Q: Here is the target, a DUF7344 domain-containing protein from Haloplanus salinus: MDPHSSDVDTEAFDVQSHHIDTVFDLLRDRRRRYVLYALDDADGSVVPLEDVVEAVLTYEASVGETGERPPGQVVRTNLVHAHLPRLSSAGVIERNARTGEIRVDAHPLLDEWLGRVRSLEHE

And here is the starting design, a 65-residue minibinder: MKKEEEEKEKEINREILKRIIRFQKRHDPKSKAYLLLKRKYKKAEKKNEFTDEAIMEALAIFLKQ

Predicted starting complex, target first:
Amino acid sequence: MDPHSSDVDTEAFDVQSHHIDTVFDLLRDRRRRYVLYALDDADGSVVPLEDVVEAVLTYEASVGETGERPPGQVVRTNLVHAHLPRLSSAGVIERNARTGEIRVDAHPLLDEWLGRVRSLEHE
Amino acid sequence: MKKEEEEKEKEINREILKRIIRFQKRHDPKSKAYLLLKRKYKKAEKKNEFTDEAIMEALAIFLKQ
């Protein structure tokens, strides 16, 4: 007998909905999506910052009309001061400031929606 | 039993659409994207159909701004 299954599912969805608000906030910014793609493409859960920067530069070059790479130091500064802190505060990553390494934390809801968004962008 | 799962999935999709619209409203309540998302929600509500395809269309609108 499980008349409360619907209520529990509704409460679980409400908790998921709070997390989904965070997910959509993270996914709104194109450059932040490229960071997330780079982390998703990495073979392990620890990724050097410079690998993420290089991947973002490549993604941005590939969608630009000219194919030109954006200024690498400008991108790096933007990631370090804007996007990585936002991802860290959301519990998606942990950054070791001493080594520059980024640990990717499991975030199943973000991973699901990132996949849907990625299929819409394809490049 | 399958009808219960269908109704549950539909309600989940309805809430997801409402969240996408809410985010777009907070971002820019006068945007073309927000107006399009509201129209898509009204259409889904009239048909009582909240499909995965509707979610993907809403995401496309949300991301293009």

How does it sit?

A: Its first and third helices lie against a helical face of the target. On helix 1, Ile16, Arg19, Ile20 and Phe23 surround target Phe24, while Arg19 forms a salt bridge with target Asp21 and His27 hydrogen-bonds to target Arg28. On helix 3, Ile55, Met56, Leu59 and Leu63 cover target Trp113, Arg116, Val117 and Leu120. All structures and outcomes here come from comparing computed interfaces, not from measurement.

Q: Is R22Q a substitution I'd regret ordering?

A: Not really; predicted binding is about unchanged, and the start remains the working design. Binder Arg22, on helix 1, has no stable contact to lose, though the variant's placement is uncertain.

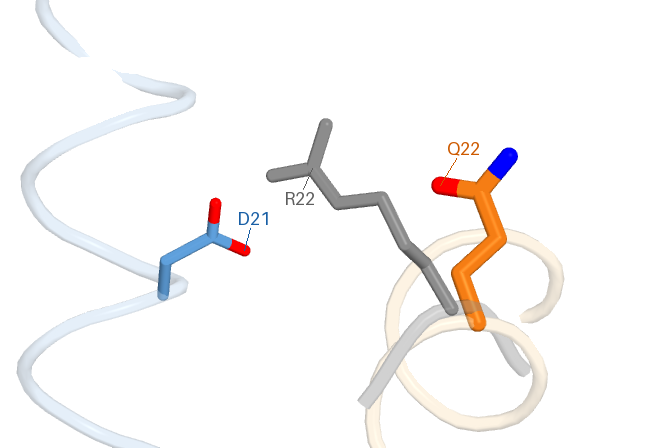
R22Q near target Asp21, with the old side chain gray, the new one orange and target residues blue. In every panel, a dashed line is a polar contact in that particular model; only those that persist from model to model count as bonds in the text.

Q: Should I expect E15I/R19D/I20K to boost binding?

A: No, expect a decline. On helix 1, Glu15 only grazes target Phe13, but Arg19 pairs with target Asp21 and Ile20 rests on target Phe24. No reliable structure emerges; plausibly, aspartate repels Asp21 and lysine suits the nonpolar patch poorly.

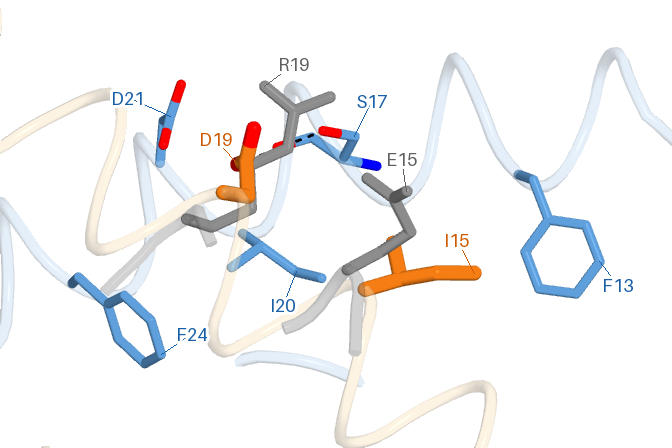
R19D and E15I with target Phe13, Ser17, Ile20, Asp21 and Phe24.

Q: So if I introduce H27F, does binding go down?

A: No, it holds roughly steady in the prediction. Phenylalanine cannot make histidine's hydrogen bond to target Arg28, so that bond may be dispensable here, although the new arrangement is unclear.

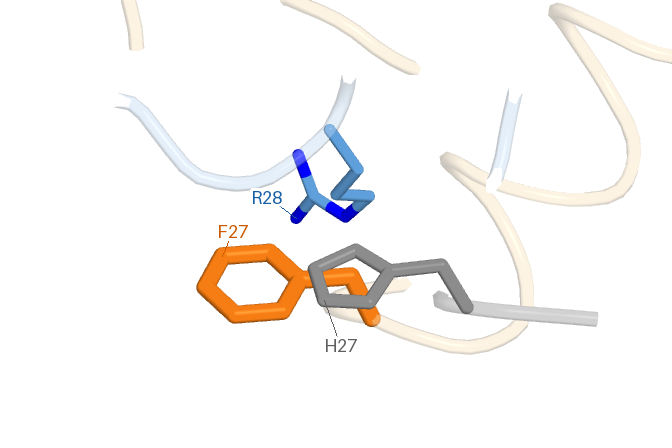
H27F beside target Arg28.

Q: Does H27W/F62L/L63H make this a better binder?

A: No, a worse one is predicted. Binder His27 and Phe62 both lean on target Arg28, and Leu63 on target Val117. Polar histidine may suit that valine badly, but the variant cannot be placed reliably and no substitution is isolated.

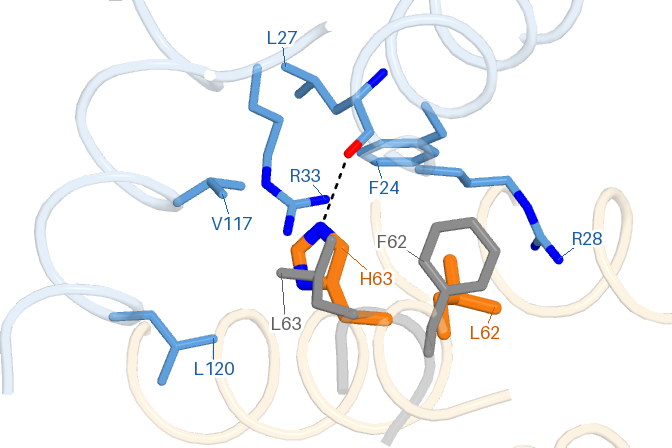
L63H and F62L with target Phe24, Arg28, Arg33, Val117 and Leu120.

Q: Is E15A/F23Y/L63N an upgrade?

A: No, a predicted downgrade, with uncertain geometry. Binder Phe23 lies against target Asp21, Phe24 and Asp25, where an added hydroxyl might crowd. Asparagine at 63 also offers target Val117 less nonpolar surface.

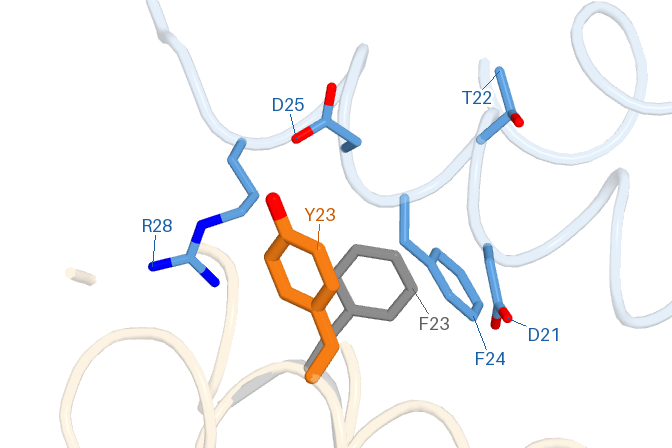
F23Y overlaid on the earlier pose, with target Asp21, Phe24, Asp25 and Arg28.

Q: How does F23Y/F62I/L63K fare compared with the working design?

A: It is predicted to fare worse, so the start stays. Tyrosine at 23 again accompanies a polar residue at 63, and the ring at 62 that meets target Arg28 is gone. Without a trustworthy structure, any of them could be responsible.

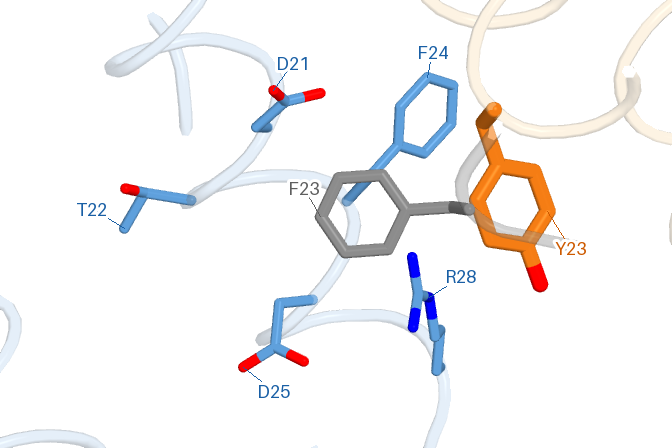
F23Y among target Asp21, Thr22, Phe24, Asp25 and Arg28.

Q: Would I regret ordering R19F?

A: No, predicted binding improves greatly, and this becomes the working design. Phenylalanine gives up the salt bridge and the contact with target Ser17 but still covers target Ile20, Asp21 and Phe24. The binder shifts: its Arg26 pairs with target Asp21, Phe23 reaches target Arg28, Leu59 meets target Arg116, and His27 loses its hydrogen bond. The gain may reflect nonpolar packing, the new seating, or both.

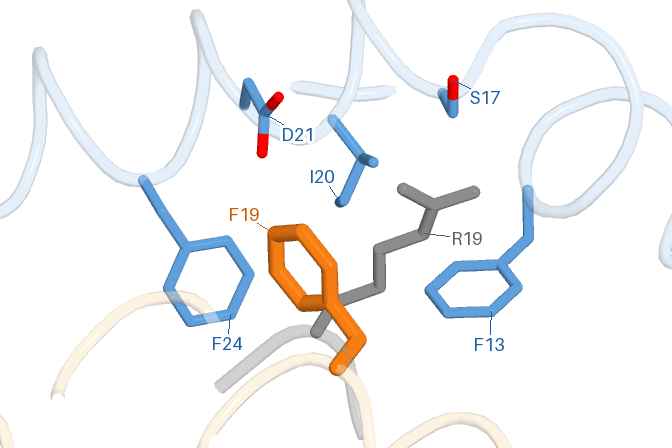
R19F with target Phe13, Ser17, Ile20, Asp21 and Phe24.

Q: Should I expect a boost from I20L?

A: No, expect weaker binding. Either side chain at binder position 20 touches target Phe24, so the contacts don't explain the drop. Isoleucine's shape may simply fit better.

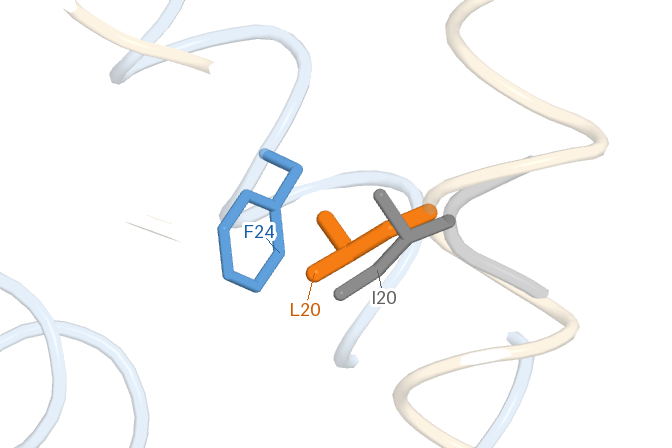
I20L against target Phe24.

Q: If I introduce F19R/F23V/L63I, does binding drop?

A: No, predicted binding goes up, making this the working design. Binder Arg19 regains its salt bridge to target Asp21. The smaller Val23 keeps target Asp21, Phe24 and Asp25 but releases Arg28. Ile63, like the leucine before it, touches target Arg33, Val117 and Leu120, and adds a backbone hydrogen bond to Arg33.

Elsewhere, binder Ile16 meets target Phe24, Arg22 pairs with target Asp21 and His27 recovers its hydrogen bond, while Leu59 leaves target Arg116 and Leu120. The beta-branched side chains may seat the helices better, but this step isolates neither.

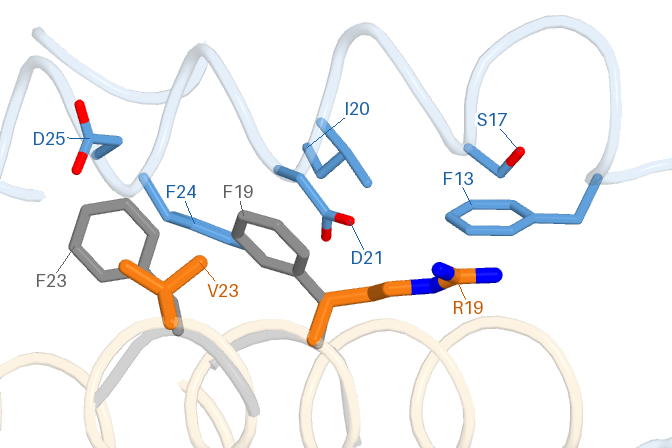
F19R and F23V, with the old binder overlaid on the new pose, near target Ser17, Ile20, Asp21, Phe24 and Asp25.

Q: Does I12W/I21W/Q65D make it a better binder?

A: No, a worse one, as modelled. On helix 1, position 12 trades target Phe13 for Gln16, and 21 still has no lasting contact; terminal position 65 still only brushes target Arg28. Losing the Phe13 packing and binder Arg22's salt bridge may outweigh gains elsewhere, including a hydrogen bond from Glu15 to target Ser17.

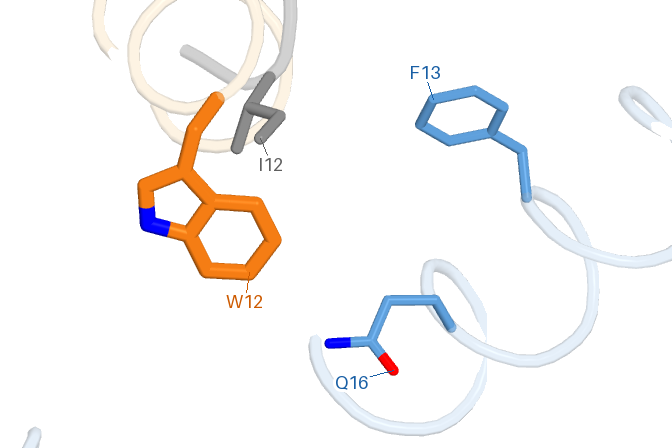
I12W with target Phe13 and Gln16.

Q: Is A60G an upgrade?

A: More of a predicted sidegrade, and it isn't kept. Either residue at this helix 3 position only skims target Leu120, so the methyl group probably contributes little.

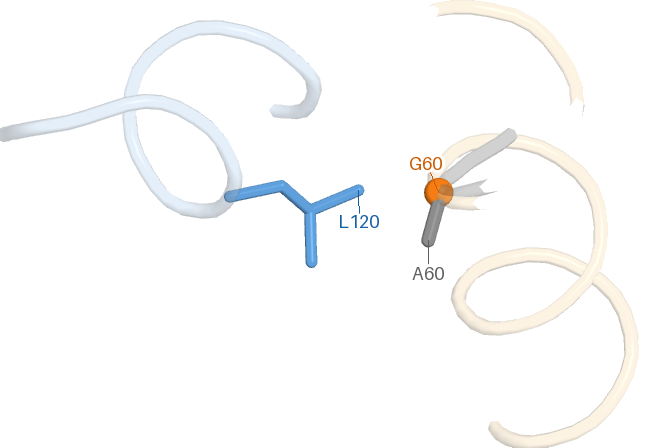
A60G beside target Leu120.

Q: Briefly, how does E45N/M56W/I63W fare?

A: Far worse in the prediction, with no dependable placement. Binder Glu45, on helix 2, has no regular partner, but Met56 lies on target Arg116 and Leu120, and Ile63 on target Arg33, Val117 and Leu120. Tryptophan may be too bulky at one or both sites.

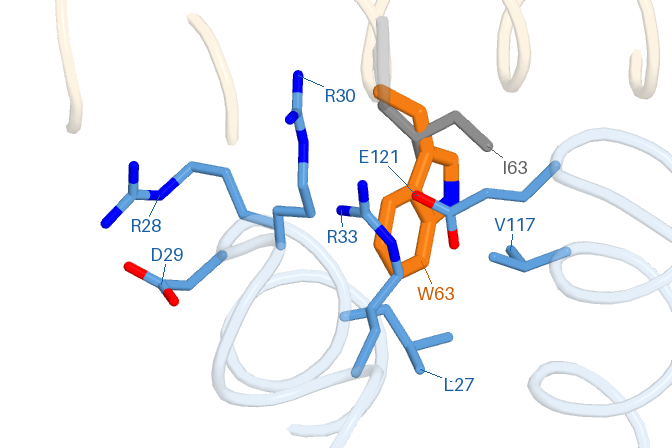
I63W overlaid on the earlier pose, near target Leu27, Arg28, Arg33, Val117 and Glu121.

Q: Is E15L/K18R/I20P something I'd regret ordering?

A: Probably; predicted binding gets much worse, and the arrangement is unresolved. Binder Glu15 touches target Phe13, Lys18 has no consistent contact, and Ile20 sits on target Phe24. Proline is the likeliest suspect because it disrupts helices, though it doesn't come alone.

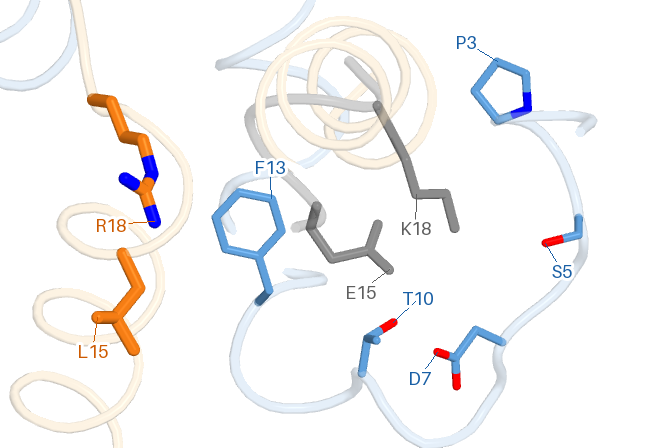
E15L and K18R overlaid on the earlier pose, near target Asp7, Thr10 and Phe13.

Q: Should R22K/Q24T/Y41L boost binding?

A: No, expect little change; the working design stays. Lysine preserves the salt bridge to target Asp21, Thr24 loses only a glancing touch on target Arg28, and position 41, on helix 2, stays unengaged. Binder Ile16 and Phe62 pick up target Ile20 and Leu27, perhaps offsetting Leu59's loss of target Phe24.

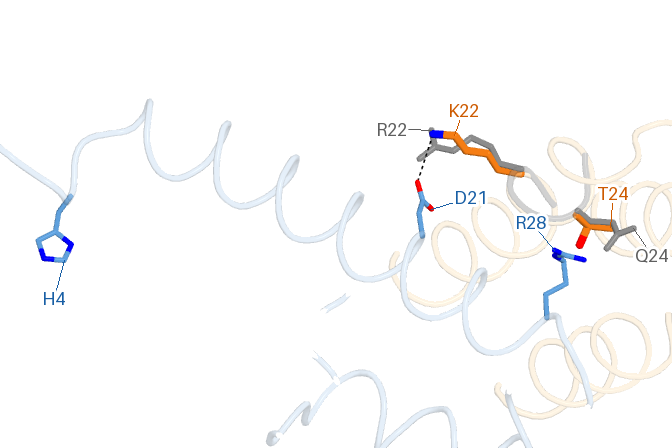
R22K and Q24T with target His4, Asp21 and Arg28.

Q: So with E11K, does binding go down?

A: No, it is predicted to hold steady, and the substitution isn't kept. Neither residue at this helix 1 position engages the target steadily, which may be why the charge reversal is tolerated.

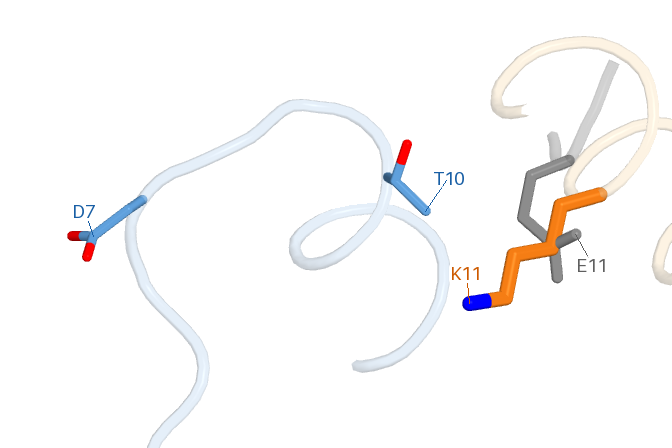
E11K near target Asp7 and Thr10.

Q: Does E15K/R26Q/F62K make a better binder?

A: No, a far worse one is predicted. Binder Glu15 rests on target Phe13, Arg26 just reaches target Asp21, and Phe62 covers target Phe24 and Arg28. Lysine at 62 would remove aromatic packing and put positive charge beside an arginine, a plausible cause that three substitutions and an uncertain structure leave unproven.

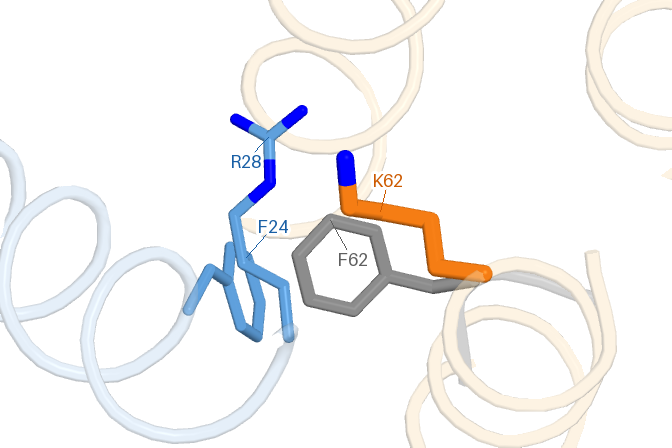
F62K with target Phe24 and Arg28.

Q: Which design comes out best overall?

A: The working design from the F19R/F23V/L63I step: MKKEEEEKEKEINREILKRIIRVQKRHDPKSKAYLLLKRKYKKAEKKNEFTDEAIMEALAIFIKQ

With Arg19 restored, it differs from the start only by F23V/L63I. Its predicted binding is far better, and its interface is modelled with confidence.

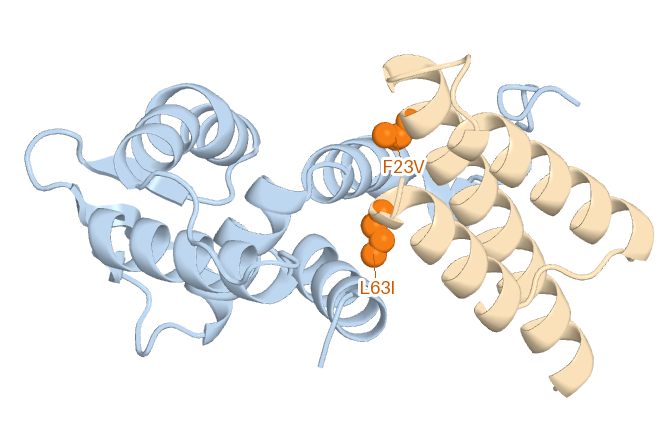
The final complex, target pale blue and binder pale orange, with the F23V/L63I side chains as orange spheres.

Q: What does this target want from a binder?

A: The predictions favor nonpolar cover for target Phe24, Trp113, Val117 and Leu120, supplied by binder Ile16, Ile20, Ile55, Met56, Leu59 and Phe62, along with the compact, branched pair Val23 and Ile63. At the edges, binder Ile12 and Glu15 meet target Phe13, and His27 bonds to target Arg28. Target Asp21 takes positive partners, Arg19 and either arginine or lysine at 22, although phenylalanine at 19 does much better than arginine in the starting background.

They disfavor leucine at 20. Judging only from combined substitutions, they also argue against proline or lysine at 20, aspartate at 19, tyrosine at 23, losing the ring at 62, polar residues at 63, and tryptophan at 12, 56 or 63.